Scientist: The target is Protein C2-DOMAIN ABA-RELATED 3 from Arabidopsis thaliana: MSLMDNLLGILRVRVQRGVNLAVRDVSSSDPYVVLKLGRQKLKTKVVKQNVNPQWQEDLSFTVTDPNLPLTLIVYDHDFFSKDDKMGDAEIDLKPYIEALRMELSGLPDGTIISTIGPSRGNCLAEESYIRWINDRIVQHICLRLRNVERGEVEIELQWIDLPGSKGL

The starting nanobody, numbered sequentially along its chain, is: EVQLVESGGGLVQPGRSLTLSCAASGFLTDYDFLGWYRQAPGKQRELVAAILNTNPLYADSVKGRFTISRDNAKNSIYLQMNSLRPEDTALYYCARLDLSDIDKLETVWGQGTQVTVSS

A model of the two together, with the target as the first chain:
């Protein structure tokens, strides 16, 4: 039931950087990130020969179901063979959506709204803060990749309200 | 500054089809949230179809009858409206939101094109 009547808004994901990503080519990797939300699938550009890539790319999704996780997969691009996976992660959007629904206003810049700690049930590499920044609710997330020997990916969540939608 | 101009509205009988077009004065990109909104007399403007990247979304009332599409070469957005009903009678607006710069978010609206479905 992915209907416009359930449209909450737009999730903007800034895919900032990878940190100490796994090597899949001879001495390096050509990494890119695939994000999925429900049926929506978006990719970053490839950063060649770099295991600490600075993608700094924004990928935006429509959000109709706050319970769907955001999934992230890192790939090594190869022109001559199939792209290898370099790990994956899952992001629970519920704490961020809950913060958005608080209808906050007028907070000092940098105010911490919520903190989510690493646990066995999530992919956080460190504590994740949901903050009030420039009149927006922003979450910075450092993900420890699964199914791979090493690597972290840093992302940032932002929200865009849409005119004419039901909203949060 | 991008401008949007809608066309293709008119008076049609129930069950017939119309195609709405929206011409943009500038380039459309994959960073654009593109939508068709409608406003019936005495009602609020509602989003009925949208596309972000390659992913369309439809209001329940139009799903299966309306199709949004885009042609980047022509800087145009289309709404194919099939099986029209009297309830679809409204002023239809094309809208663009450029998501590439979150600090400059502003929805651009067309002037609207009237669709009237009447027997």
């Amino acid at each position: 039931m992915s209907l416009m009547d359930n449209l909450l808004g737009i999730l903007r994901v800034r895919v900032q950087r990878g940190v100490n990503l796994a090597v899949r080519d001879v001495s390096s990797s050509d990494p890119y990130v695939v994000l999925k939300l429900g049926r929506q699938k978006l990719k970053t550009k490839v950063v060649k020969q770099n295991v600490n890539p600075q993608w700094q790319e924004d990928l935006s999704f429509t959000v109709t179901d706050p319970n769907l996780p955001l999934t992230l997969i890192v790939y090594d691009h190869d022109f001559f063979s199939k792209d290898d996976k370099m790990g994956d992660a899952e992001i629970d959007l519920k704490p961020y959506i809950e913060a958005l629904r608080m209808e906050l206003s007028g907070l000092p810049d940098g105010t911490i709204i919520s903190t989510i700690g690493p646990s066995r049930g999530n992919c956080l590499a460190e504590e994740s803060y949901i903050r009030w920044i420039n009149d927006r609710i922003v979450q910075h997330i450092c993900l420890r990749l699964r199914n791979v020997e090493r690597g972290e990916v840093e992302i940032e969540l932002q929200w865009i309200d849409l005119p004419g939608s039901k909203g949060l | 500054e991008v401008q949007l101009v809608e066309s293709g509205g008119g008076l049609v009988q129930p069950g017939r089809s119309l195609t709405l077009s929206c011409a943009a004065s500038g380039f459309l990109t994959d960073y654009d949230f593109l939508g068709w909104y409608r406003q019936a007399p005495g009602k609020q403007r509602e989003l009925v179809a949208a596309i972000l990247n390659t992913n369309p979304l439809y209001a329940d009332s139009v799903k299966g009858r309306f199709t949004i599409s885009r042609d980047n070469a022509k800087n145009s957005i289309y709404l194919q409206m099939n099986s029209l009903r009297p309830e679809d009678t409204a002023l239809y607006y094309c809208a663009r939101l450029d998501l590439s710069d979150i600090d400059k978010l502003e929805t651009v609206w067309g002037q609207g094109t009237q669709v009237t479905v009447s027997s």

Colleague: All structures and binding effects discussed here are computed predictions rather than measurements.

Scientist: What happens with p.Tyr31Ser and p.Glu106Lys in the binder?

Colleague: Tyr31 in CDR1 only grazes the target's Glu57 and Asp58, and Glu106 in CDR3 has no stable contact. The pair is predicted to improve binding and becomes the working design. Neither new residue touches the target steadily, so the contacts don't explain the gain or say which substitution matters.

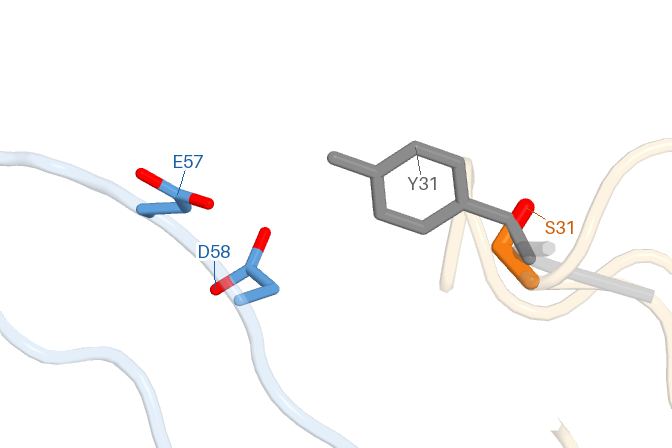
The binder's p.Tyr31Ser beside target Glu57 and Asp58, with the old side chain gray, the new one orange and target residues blue. These views use one predicted model apiece and draw its polar contacts as dashes; the discussion ignores those that don't recur across predictions.

Scientist: And adding p.Leu57His, p.Asp98Arg and p.Ser100Asn?

Colleague: Leu57 in CDR2 rests against target Ser2, Met4, Leu7 and Thr62. In CDR3, Asp98 has no lasting contact and Ser100 brushes target Arg12. This mutant is expected to help slightly, and all three substitutions are kept.

His57 stays against Leu7 and Thr62 and hydrogen-bonds to the threonine, while the backbone of Asn100 bonds to Arg12. Arg98 finds no partner, and a backbone hydrogen bond between binder Tyr58 and target Met4 disappears. The new bonds may outweigh that loss, though no single substitution can take the credit.

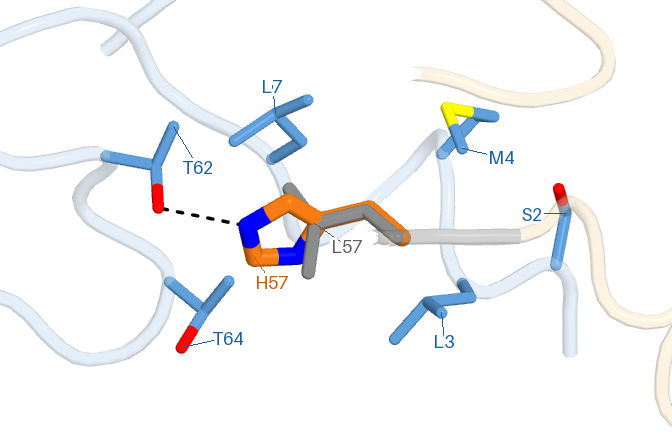
The p.Leu57His substitution among target Ser2, Leu3, Met4, Leu7, Thr62 and Thr64.

Scientist: What about p.His57Ser with p.Ile102Gln?

Colleague: His57 has those contacts with target Leu7 and Thr62. Ile102 in CDR3 lies against target Arg12, Arg136 and Gln158, with its backbone hydrogen-bonded to Arg136. The predicted effect is negative, so the working design stands.

Ser57 touches target Met4 instead, losing the Thr62 bond. Gln102 keeps the backbone bond but not the packing. Arginine and glutamine have hydrocarbon stretches that an isoleucine can cover, so a polar replacement may suit this spot poorly, although either substitution could be responsible.

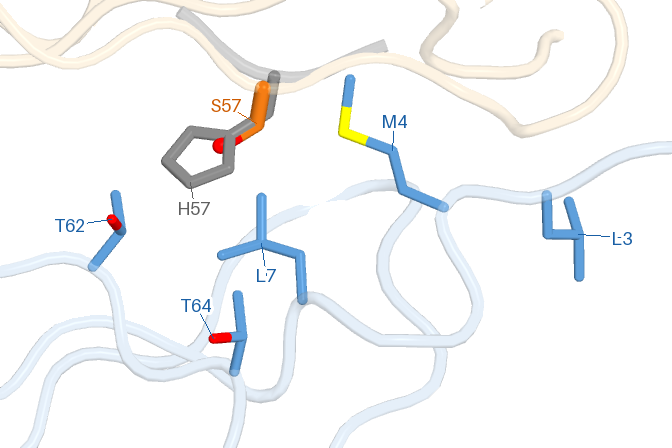
The p.His57Ser substitution with target Leu3, Met4, Leu7, Thr62 and Thr64.

Scientist: How do p.Thr54Asp and p.Leu99Val fare?

Colleague: Thr54 in CDR2 makes no steady contact, while Leu99 in CDR3 sits on target Ile10 and Ile160. Predicted binding is essentially unchanged, and neither substitution is kept. Asp54 remains unengaged, and Val99 reaches both isoleucines, suggesting that this hydrophobic patch accepts a somewhat smaller aliphatic side chain.

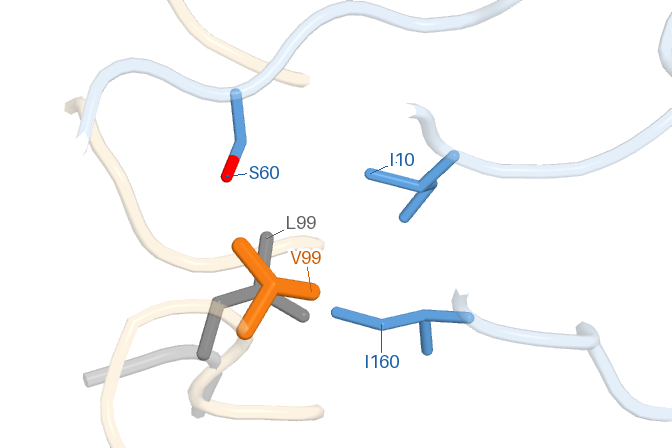
The p.Leu99Val substitution near target Ile10, Ser60 and Ile160.

Scientist: What does p.Pro56Lys do?

Colleague: Pro56 in CDR2 has no regular partner on the target. The predicted effect is neutral, and proline stays. Lys56 only skims target Asp5, and such a glancing encounter between opposite charges probably offers little.

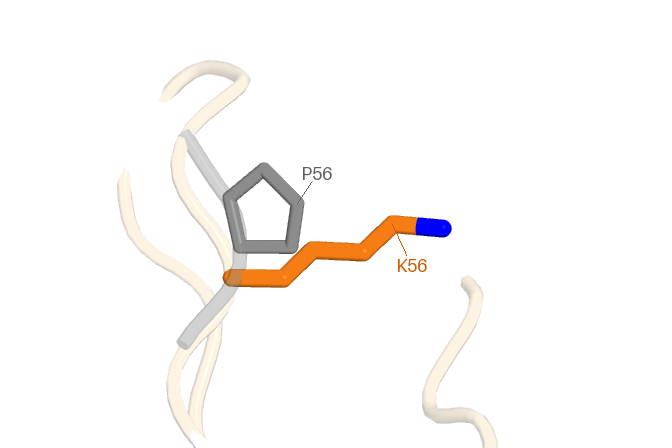
The p.Pro56Lys substitution, with no target residue near enough to be drawn.

Scientist: Suppose the binder takes p.Ala59Val and p.Leu105Trp?

Colleague: Ala59 in CDR2 touches target Met4, and Leu105 in CDR3 touches target Ile160. Together the substitutions are predicted to diminish binding, so both are dropped.

Trp105 spreads across target Arg12, Arg136, Gln158 and Ile160, but Val59 loses steady contact. Binder Leu52 also leaves target Ile10, and binder His57 leaves target Leu7. Extra bulk at either site may shift how CDR2 sits, so broader contact at one residue need not mean a better overall fit.

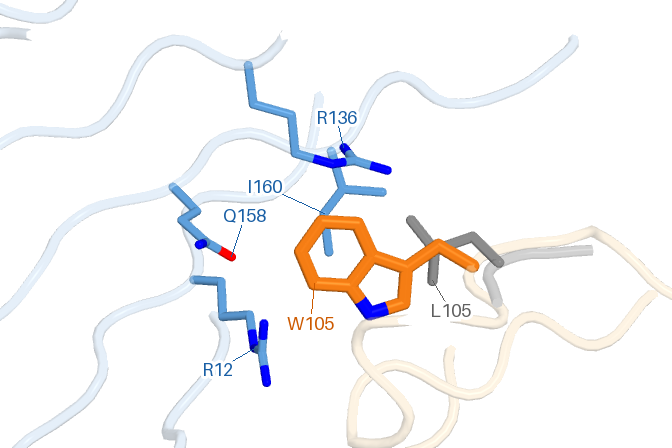
The p.Leu105Trp substitution with target Arg12, Arg136, Gln158 and Ile160.

Scientist: And p.His57Glu by itself?

Colleague: In the working design, His57 still lies against target Leu7 and hydrogen-bonds to target Thr62. Glutamate is predicted to boost binding slightly and is carried forward. It settles against target Leu3 and Thr64 and forms a salt bridge with target Arg39. That charge pairing plausibly repays a little more than the histidine's contacts were worth.

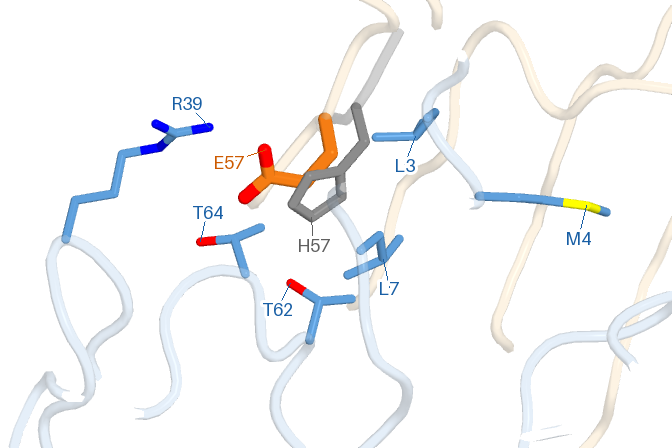
The p.His57Glu substitution among target Leu3, Met4, Leu7, Arg39, Thr62 and Thr64.

Scientist: What comes of combining p.Pro56Ile, p.Glu57Asn and p.Lys104Asn?

Colleague: Pro56 now grazes target Arg39, Glu57 has its salt bridge and its contacts with target Leu3 and Thr64, and Lys104 in CDR3 has no stable partner. The combination is expected to hurt and is set aside.

Asn57 touches only target Met4, while Ile56 and Asn104 make no steady contact. Losing the salt bridge is a likely cause, though replacing the proline could also alter the loop.

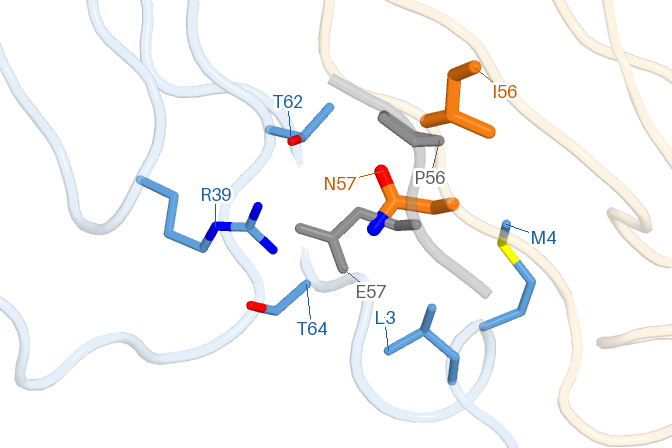
The p.Glu57Asn and p.Pro56Ile substitutions near target Leu3, Met4, Arg39, Thr62 and Thr64.

Scientist: How about p.Phe33His, p.Asn53Leu and p.Leu99Ile?

Colleague: Phe33 in CDR1 nestles against target Ile10, Leu162 and Pro163. Asn53 in CDR2 touches target Leu42 and hydrogen-bonds to the backbone of target Ser60. Leu99 covers target Ile10 and Ile160. This mutant is predicted to impair binding severely and is discarded.

It cannot be placed reliably on the target, so its contacts are unknown. Histidine would bring polarity to a hydrophobic patch, leucine cannot make asparagine's side-chain hydrogen bond, and isoleucine branches differently from leucine. Any of these might contribute.

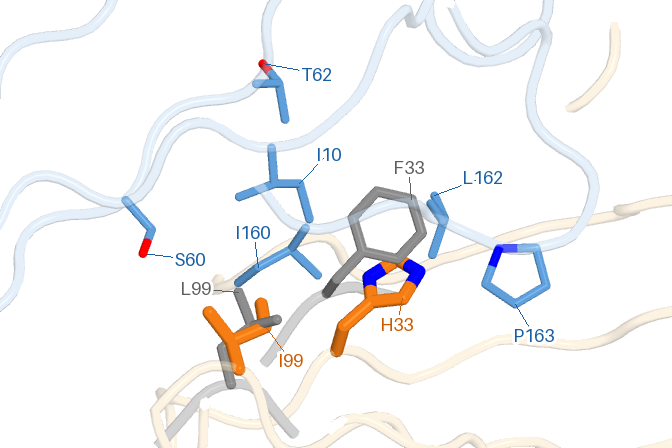
The p.Leu99Ile and p.Phe33His substitutions with target Ile10, Ser60, Thr62, Ile160, Leu162 and Pro163.

Scientist: What is the result of p.Glu57Gln alone?

Colleague: Glu57 pairs with target Arg39 and rests on target Leu3 and Thr64. Replacing it is predicted to diminish binding, so glutamate stays. Gln57 hydrogen-bonds to target Thr62 but has no salt bridge. Because glutamine is nearly the same size, the comparison points to the negative charge as the useful feature.

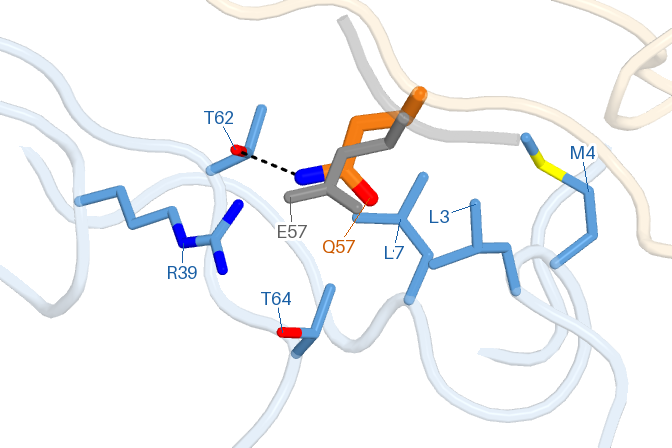
The p.Glu57Gln substitution among target Leu3, Met4, Leu7, Arg39, Thr62 and Thr64.

Scientist: And p.Leu97Tyr in CDR3?

Colleague: Leu97 leans on target Pro163. The predicted effect is strongly negative, and leucine is retained. Tyr97 contacts target Ile160 and Leu162 instead, and the binder's framework Trp109 also loses Pro163. The larger ring probably disrupts the fit around that proline.

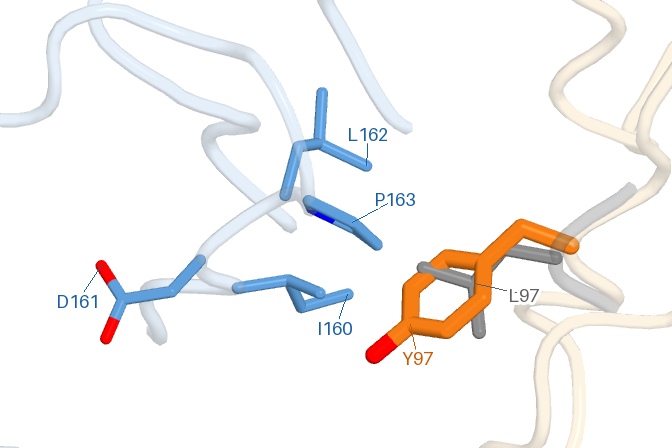
The p.Leu97Tyr substitution beside target Ile160, Asp161, Leu162 and Pro163.

Scientist: What if p.Pro56Ile and p.Glu57Asn come with binder Lys104 left alone?

Colleague: Again Pro56 brushes target Arg39, while Glu57 bridges to it and touches target Leu3 and Thr64. The pair is predicted to impair binding and is not adopted.

Ile56 has no lasting contact, and Asn57 only skims target Leu3, Met4, Thr62 and Thr64. The setback therefore doesn't require changing Lys104. It fits the loss of charge seen with glutamine, although Ile56 may share the blame.

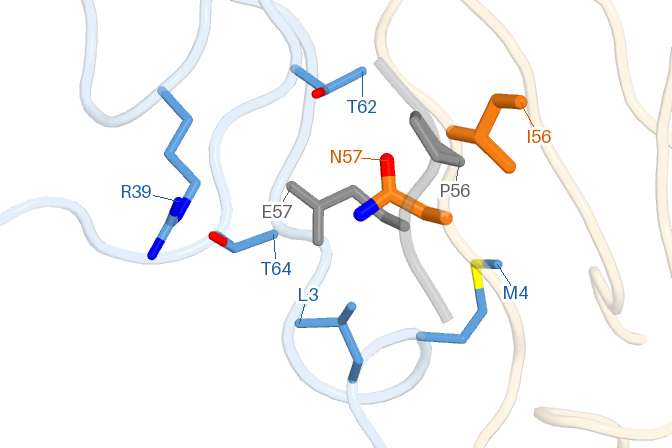
The p.Glu57Asn and p.Pro56Ile pair with target Leu3, Met4, Arg39, Thr62 and Thr64.

Scientist: Where do p.Leu97Ile and p.Asn100Ser lead?

Colleague: Leu97 sits on target Pro163, and Asn100 by now only grazes target Arg12. Binding is expected to stay about the same, leaving the working design unchanged. Ile97 keeps the proline contact and Ser100 still brushes the arginine. Position 97 seems to tolerate an aliphatic residue of similar size, while asparagine at 100 appears dispensable.

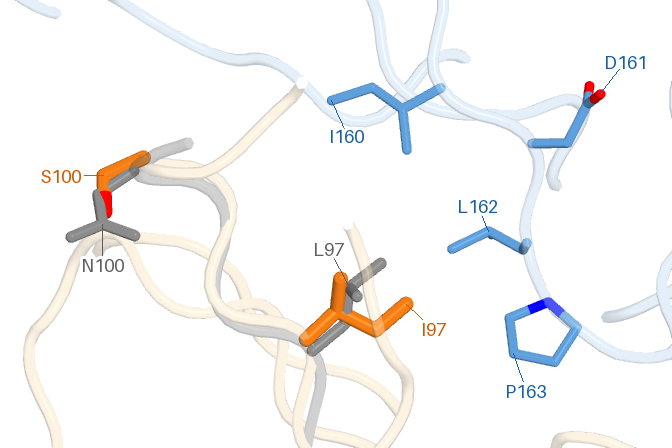
The p.Leu97Ile and p.Asn100Ser substitutions with target Ile160, Asp161, Leu162 and Pro163.

Scientist: What about p.Thr107Met?

Colleague: Thr107 in CDR3 also touches target Pro163. The predicted effect is negligible, so threonine remains. Met107 keeps that contact while binder Trp109 loses it, so the longer side chain may simply trade one contact for another.

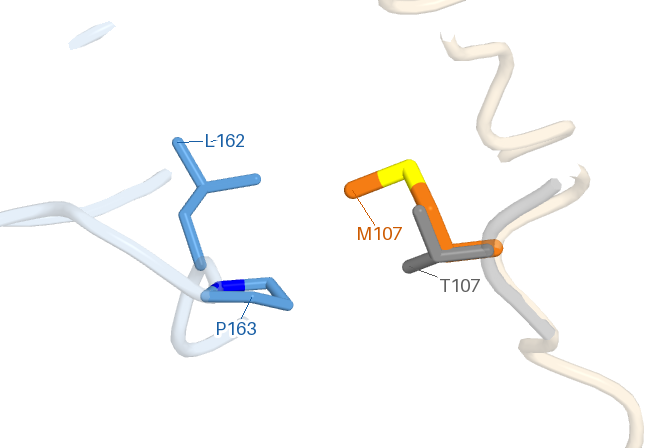
The p.Thr107Met substitution beside target Leu162 and Pro163.

Scientist: Which design comes out best overall?

Colleague: The one carrying p.Tyr31Ser, p.Leu57Glu, p.Asp98Arg, p.Ser100Asn and p.Glu106Lys, which together are predicted to improve binding greatly over the start. Its sequence is: EVQLVESGGGLVQPGRSLTLSCAASGFLTDSDFLGWYRQAPGKQRELVAAILNTNPEYADSVKGRFTISRDNAKNSIYLQMNSLRPEDTALYYCARLRLNDIDKLKTVWGQGTQVTVSS

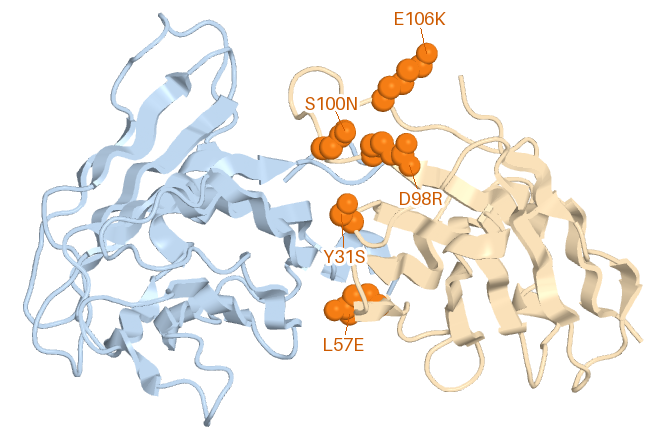
The whole final complex, with the target pale blue, the binder pale orange and side chains that differ from the start as orange spheres.

Scientist: So what does this target want from a binder?

Colleague: The predictions favor a closely fitted, largely hydrophobic surface over target Ile10, Ile160, Leu162 and Pro163. Binder Phe33, Leu97, Leu99, Leu105 and Thr107 supply it, along with framework Tyr37 and Trp109. Modest aliphatic side chains suit positions 97 and 99.

Around that patch, they favor glutamate at binder position 57, facing target Arg39. The confidently modelled final interface also has binder Leu52 and Asn53 along the target strand at Ser60, and binder Ile102 and Asp103 engaging target Arg136, the aspartate through a salt bridge.

The clearest things to avoid are tyrosine at binder position 97 and exchanging the charge at 57 for a neutral amide. The predictions also caution against polar residues at 33 and 102, leucine at 53, and added bulk at 59 or 105, though those substitutions appear only in combinations.